The target is a glutaredoxin-like domain from Microbacteriaceae. Its binding site is a largely acidic, helical surface with a neighbouring strand.

Target sequence: MTTLTLIGKPDCHLCDVASEIIDTVIAEMPDAAAENIEIVEASIQEDPALYDLWWEKIPVVLIDGELHAHWRLSADRLRSALEDAVVSDMKETR

The starting design was a 65-residue minibinder: SNNMSPKSILRLFKILAAKLKRKKARGASEEEKGRTIARMRRLIEMAAGNPELVRELKEMLAAVL

In silico complex, binder last:
């Protein structure tokens, strides 16, 4: 299972744009890959630790807890990173 | 790239339907839910050349509204 985390806040235009890119990229991936990706959304307004880390950088995308992108998200780069993460995670028994 | 296949349209629609269900469960605002619904309606428009897909998408939307 590959986990994608989108860190943002309510009423955030760039966060909405990032969310749409994420949804579309996953929708266009093969079923086998898409079924192994979990999307987790988190808000800096609901978590002080996330606020302290990320308030200047939202939207933030983490893949398996590692920073992939902040502010602006590229669909092509995201697709490549997710494909790699899914393959890596499928080779491991986690 | 800009031409979503019927399969991709259906998958994105299912992702958005699940998102809408979660938003309803946590009491999201009408504005937040409305943005998701608007994306779902745009997918129905994109599917216009495929009547069977359009019917399926409309049934799924009605079930989640």
């Amino acid at each position: 299972m590959t986990t994608l985390t989108l860190i943002g806040k309510p009423d955030c235009h760039l966060c909405d744009v990032a969310s749409e890119i994420i949804d579309t990229v996953i929708a266009e991936m093969p079923d086998a890959a898409a079924e192994n990706i979990e999307i987790v959304e988190a808000s800096i307004q609901e978590d002080p630790a996330l606020y302290d880390l990320w308030w200047e950088k939202i939207p933030v995308v983490l893949i398996d807890g590692e920073l992939h992108a902040h502010w602006r998200l590229s669909a092509d780069r995201l697709r490549s990173a997710l494909e790699d993460a899914v393959v890596s995670d499928m080779k491991e028994t986690r | 790239s800009n031409n979503m296949s019927p399969k991709s349209i259906l998958r994105l629609f299912k992702i958005l339907a699940a998102k809408l269900k979660r938003k309803k469960a946590r009491g999201a605002s009408e504005e937040e839910k409305g943005r998701t619904i608007a994306r779902m309606r745009r997918l129905i428009e994109m599917a216009a050349g495929n009547p069977e897909l359009v019917r399926e998408l409309k049934e799924m939307l009605a079930a989640v509204l």

The site runs from the target's Asp16 to Glu35, with Ile39 and Glu41 on the strand. All structures and rankings here were predicted by computation, and none was measured. Each variant was compared with the parent sequence, meaning the best design so far, and every mutation was in the binder.

The first variant changed Arg11 to Met, Leu16 to Phe and Arg35 to Leu. Arg11 had lain against the target's Ala27, Asp31 and Ala34, forming a salt bridge with Asp31, while Leu16 grazed Asp23 and Arg35 paired with Asp16. It ranked far lower, with no reliable binding pose. Lost charge pairing or added bulk could have been responsible.

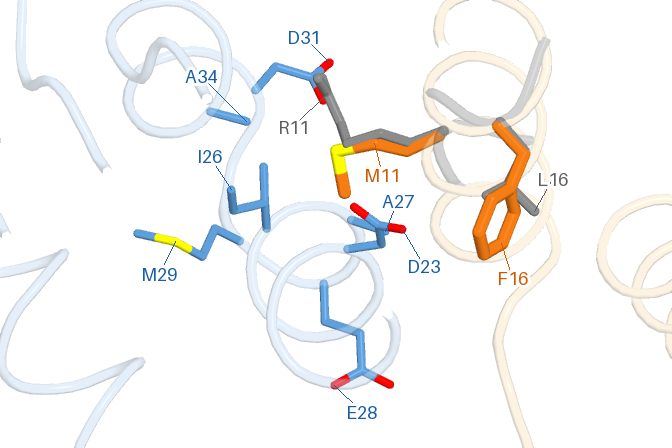
Arg11 to Met and Leu16 to Phe, laid onto the parent's pose near the target's Asp23, Ala27 and Asp31, with old side chains gray, new ones orange and target residues blue. Here and below, any dashes link polar atoms that lie close in one sampled model; some don't hold up in repeat predictions, and the text doesn't count them.

Next, Arg35 to Asn replaced the partner of the target's Asp16, and Arg42 to Met replaced a residue with no stable contact. The pair ranked lower. Neither new residue engaged the target, so the lost salt bridge or reduced positive charge may have mattered.

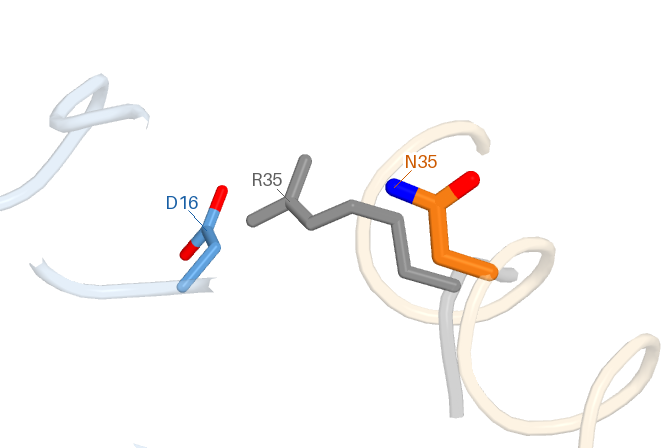
Arg35 to Asn beside the target's Asp16.

Ser8 to Arg, Ile15 to Leu and Asn50 to Asp came together. Ser8 had brushed the target's Ala27 and Glu28, Ile15 had rested on Asp23 and Ala27, and Asn50 lay in a loop without lasting contact. The ranking fell, and the pose was uncertain. Crowding at position 8 or altered packing at 15 was plausible.

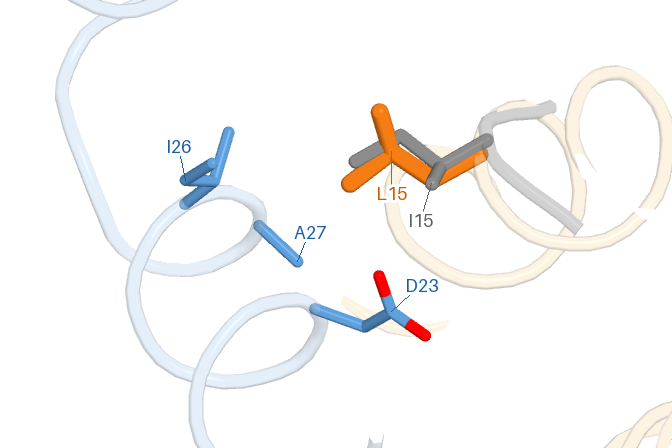
Ile15 to Leu near the target's Asp23, Ile26 and Ala27.

Arg11 to Tyr was tested alone, at the position covering the target's Ala27, Asp31 and Ala34. This ranked far lower and gave no dependable pose. Besides lacking the charge, a rigid ring probably could not follow this surface as a flexible chain could.

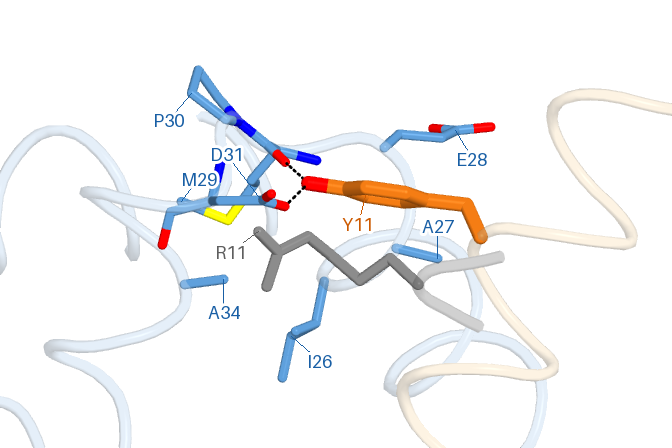
Arg11 to Tyr near the target's Ala27, Asp31 and Ala34.

Lys23 to Arg altered a first-helix residue that had no consistent hold on the target. The variant ranked higher and became the parent sequence. Arg23 formed a salt bridge with the target's Glu41, as did the binder's Arg22, while Lys19 lost its own. Arginine's longer reach and broad charged group likely suited this strand carboxylate.

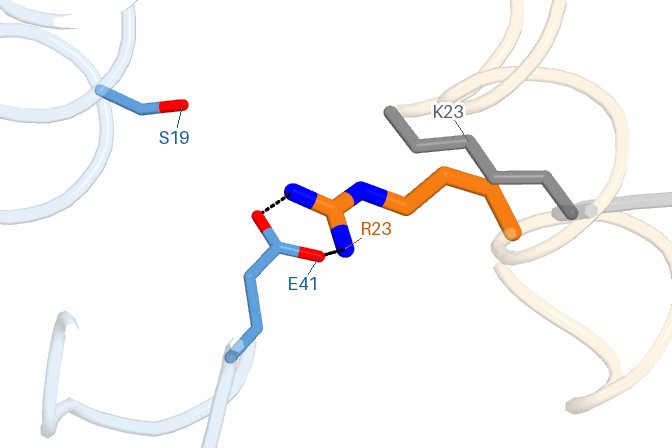
Lys23 to Arg with the target's Ser19 and Glu41.

Arg26 to Phe changed a residue that only skimmed the target's Pro10. It ranked far lower. Phe26 found no lasting contact, and the binder's Ser8 lost a hydrogen bond to the target's Ala27 backbone. The contacts did not explain so large a drop, though less positive charge may have contributed.

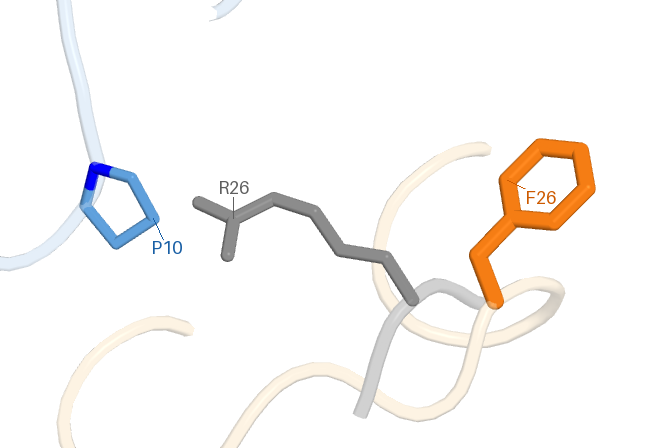
Arg26 to Phe near the target's Pro10.

Ser8 to Arg was then paired with Leu12 to Arg. In the parent, Ser8 hydrogen-bonded to the target's Ala27 backbone and lay against Glu28, while Leu12 sat on Asp23 and Ala27. The result ranked far lower, without a trustworthy pose. Even on an acidic target, long charged side chains may not fit where the helices meet closely.

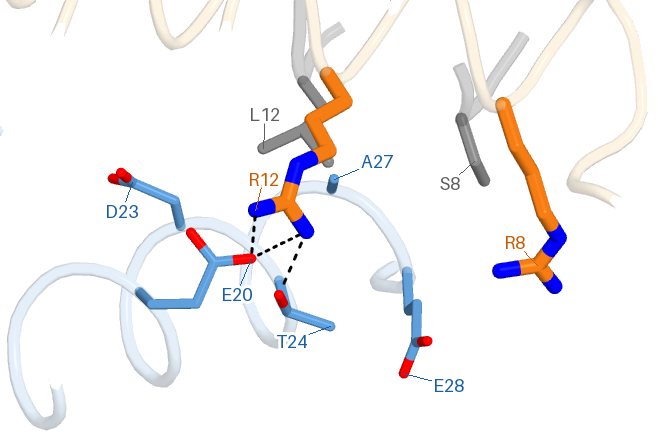
Leu12 to Arg and Ser8 to Arg facing the target's Asp23, Thr24, Ala27 and Glu28.

Ser8 to Pro changed that same neighbour of the target's Ala27 and Glu28 on its own. A far lower ranking followed. Pro8 kept only a glancing contact with Ala27, and, lacking a backbone amide hydrogen, may have distorted the first helix.

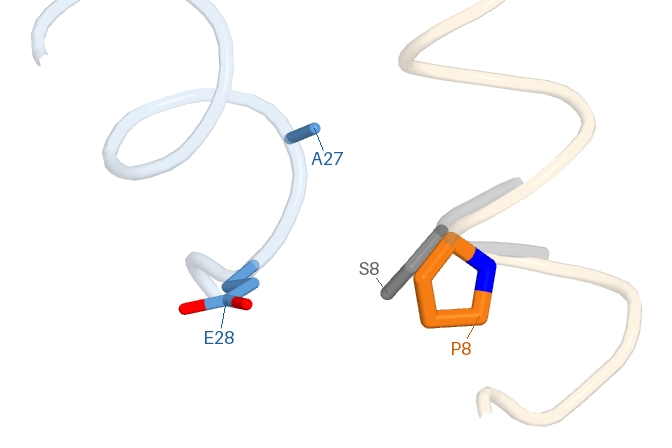
Ser8 to Pro beside the target's Ala27 and Glu28.

Another variant combined Ser8 to Ala, again opposite the target's Ala27 and Glu28, with Ala17 to Val and Lys33 to Leu, both at positions without stable contact. It ranked higher, and all three mutations were carried forward. Ala8 touched those target residues lightly, while Val17 and Leu33 stayed off the interface. The binder's Arg22 now packed against the target's Glu41, and Arg39 hydrogen-bonded to Thr24 and the Glu20 backbone. The serine's hydrogen bond was evidently dispensable. Alanine's helix preference or better internal packing may have helped, but no mutation was isolated.

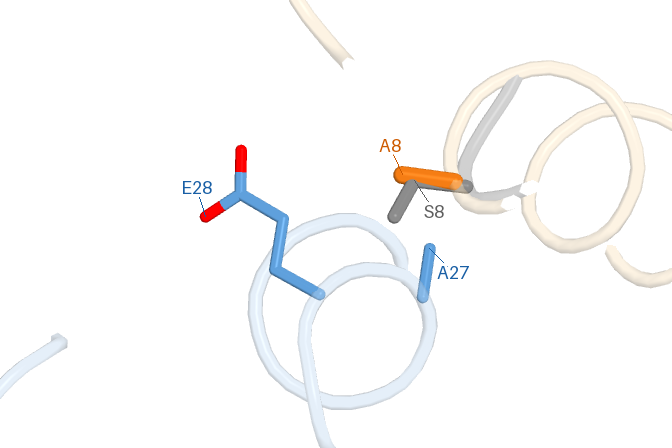
Ser8 to Ala beside the target's Ala27 and Glu28.

Arg23 to Glu reversed the charge of a residue paired with the target's Glu41. The variant ranked far lower. Glu23 made no lasting contact, the binder's Arg22 also let go of Glu41, and Arg39 lost its bond to the target's Glu20 backbone. Repulsion between carboxylates was the likely cause.

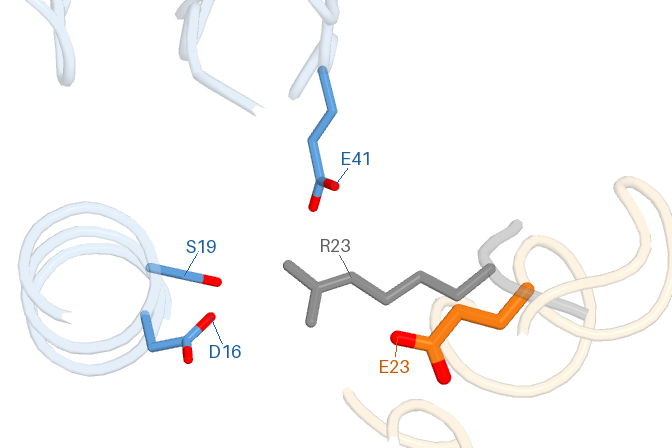
Arg23 to Glu near the target's Asp16, Ser19 and Glu41.

Arg22 to Lys came with Leu43 to Thr. Arg22 had packed and paired with the target's Glu41, whereas Leu43 had no regular contact. This combination ranked higher and became the parent sequence. Lys22 merely brushed the target's Ile39, and Thr43 stayed clear. However, the binder's Lys19 regained Glu41, Met4 settled on Glu28, and Arg39 traded its hydrogen bonds for a salt bridge with Glu20. Basic residues may have shared the acidic sites more favorably, though either mutation could have driven the gain.

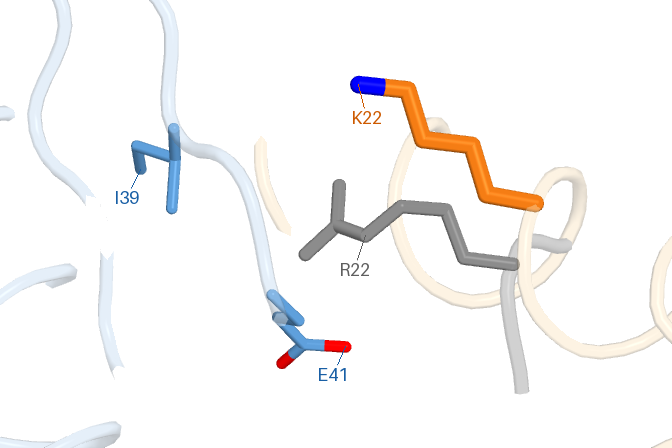
Arg22 to Lys near the target's Ile39 and Glu41.

Arg11 to His, Lys19 to Asn and Arg39 to Asp were made together. Arg11 had paired with the target's Asp31, Lys19 with Asp23 and Glu41, and Arg39 with Glu20 and Asp23. Lys19 had also hydrogen-bonded to the target's Ser19. The design ranked far lower and had no convincing pose, probably because it removed positive charge across the interface and set an acid opposite acids.

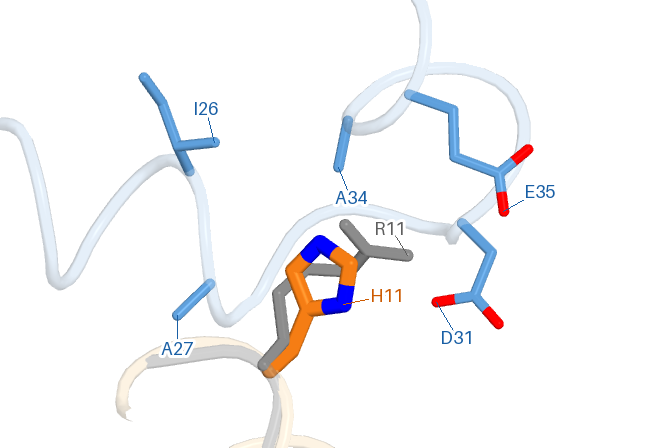
Arg11 to His, laid onto the parent's pose near the target's Ala27, Asp31 and Ala34.

Lys21 to Arg and Lys58 to Glu involved residues that did not regularly touch the target. The ranking was essentially unchanged, and the parent was kept. Neither replacement made contact, suggesting that charge mattered less away from the interface.

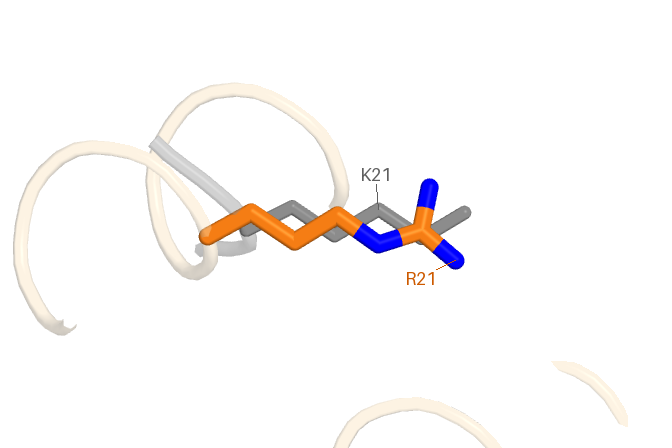
Lys21 to Arg, with no target residue close enough to be drawn.

The next variant changed Ala8 to Phe, Ile15 to Arg and Arg39 to His. Ala8 had rested on the target's Glu28 and Ile15 on Asp23, Ile26 and Ala27, while Arg39 bridged Glu20 and Asp23. It ranked far lower. Phe8 spread onto the target's Thr24 and Ala27, Arg15 added a salt bridge to Asp23, and His39 only packed against Glu20. Meanwhile the binder's Met4 left Glu28, and Arg11 stopped packing on Asp31 and Ala34. Larger side chains may have pushed that end of the helix away.

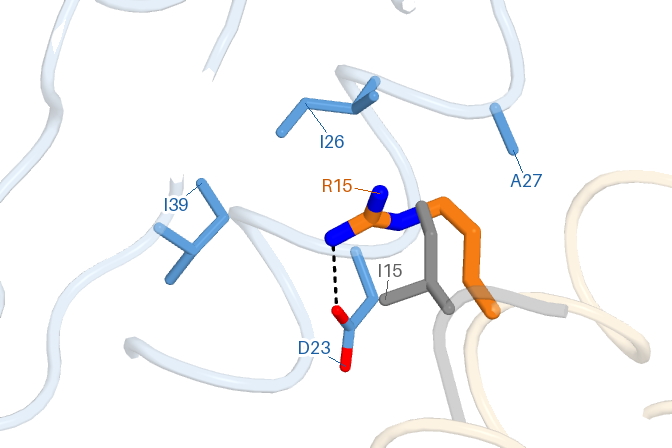
Ile15 to Arg against the target's Asp23, Ile26 and Ala27.

Ala8 to Val, next to the target's Glu28, was then combined with Arg39 to His, opposite Glu20 and Asp23. This ranked level with the parent, which stayed. Val8 touched the target's Ala27 and Glu28, and His39 kept only its packing on Glu20. The binder's Lys19 lost Glu41, but Arg11 gained hydrogen bonds to the Ala27 and Met29 backbones, and Leu16 met Asp23. These gains may have offset the lost salt bridges. Tolerance of His39 here pointed to Phe8 or Arg15 as the earlier problem.

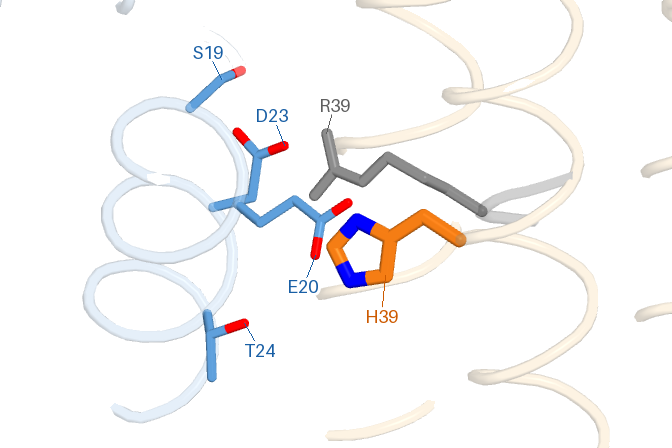
Arg39 to His near the target's Glu20 and Asp23.

Ala8 to Asn accompanied Arg11 to Met, at positions touching the target's Glu28 and its Ala27, Asp31 and Ala34, respectively. The ranking hardly moved, and the parent was retained. Asn8 lay on Ala27 and Glu28, while Met11 preserved the arginine's packing without its salt bridge. In this background, a long, flexible chain seemed more important at position 11 than charge.

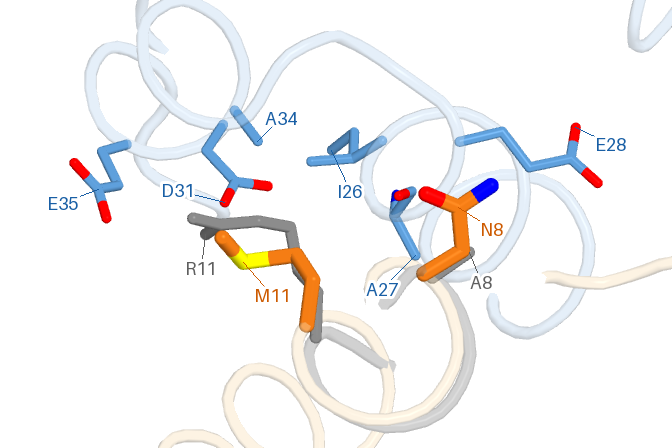
Arg11 to Met and Ala8 to Asn near the target's Ala27, Glu28, Asp31 and Ala34.

Met4 to Tyr, Arg11 to Thr and Lys19 to Asn followed. Met4 had touched the target's Glu28, Arg11 had spanned Ala27, Asp31 and Ala34, and Lys19 had bound Ser19, Asp23 and Glu41. The variant ranked far lower, with no settled pose. Threonine and asparagine were probably too short to replace those contacts, though the tyrosine could also have interfered.

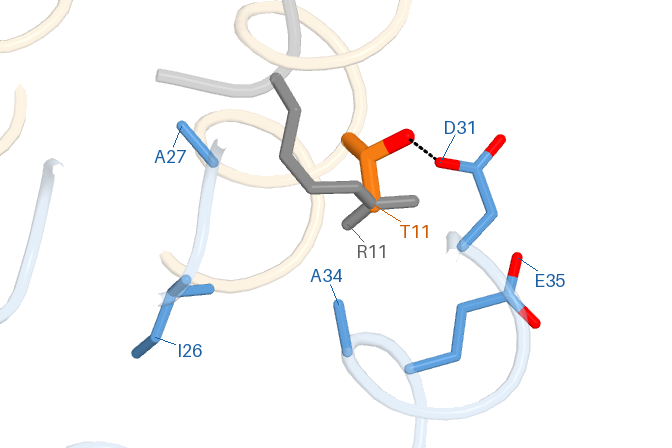
Arg11 to Thr near the target's Ala27, Asp31 and Ala34.

Met4 to Tyr, beside the target's Glu28, was also tried with Arg39 to Leu, at the residue bridging Glu20 and Asp23. It ranked far lower and could not be placed with confidence. Leucine may have suited those acids less than the polar histidine did, or Tyr4 may have been the fault in both variants carrying it.

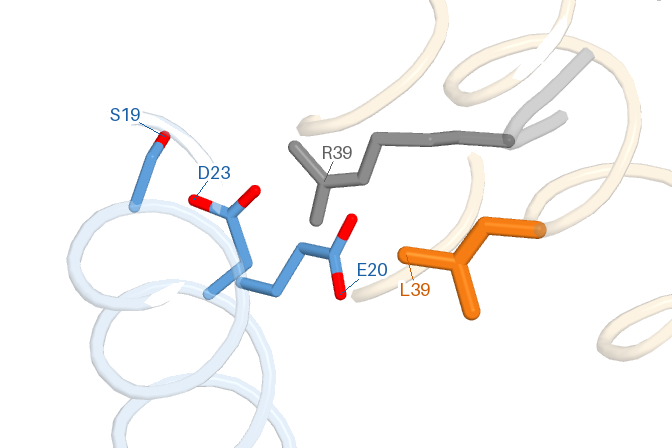
Arg39 to Leu near the target's Ser19, Glu20 and Asp23.

The best design carried Ser8 to Ala, Ala17 to Val, Arg22 to Lys, Lys23 to Arg, Lys33 to Leu and Leu43 to Thr. It ranked far higher than the start, and its interface was predicted with confidence.

Final sequence: SNNMSPKAILRLFKILVAKLKKRKARGASEEELGRTIARMRRTIEMAAGNPELVRELKEMLAAVL

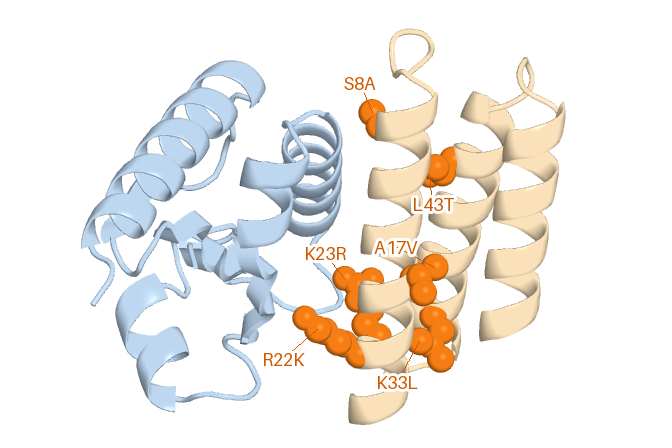
The final complex, with the target pale blue, the binder pale orange and side chains that differ from the start as orange spheres.

For this target, the predictions favor a helix that packs closely around Ala27, with basic side chains reaching the surrounding acids. The binder's Leu12 and Ile15 supply nonpolar packing over the target's Asp23, Ile26 and Ala27. Position 8 suits a compact residue such as Ala, with Val or Asn tolerated in combinations, and position 11 suits a long, flexible Arg or possibly Met. Around this core, the binder's Lys7 and Arg11 pair with the target's Asp31, Lys19 with Asp23 and Glu41, Arg23 with Glu41, Arg39 with Glu20 and Asp23, and Arg42 with Glu20. Met4 rests on the target's Glu28.

The predictions disfavor Pro at binder position 8, Tyr at 11, Glu at 23 and Phe at 26. Less certainly, since the mutations came in groups, they argue against Tyr at 4, bulky residues at 8, Arg at 12 or 15, and removing several interface charges at once.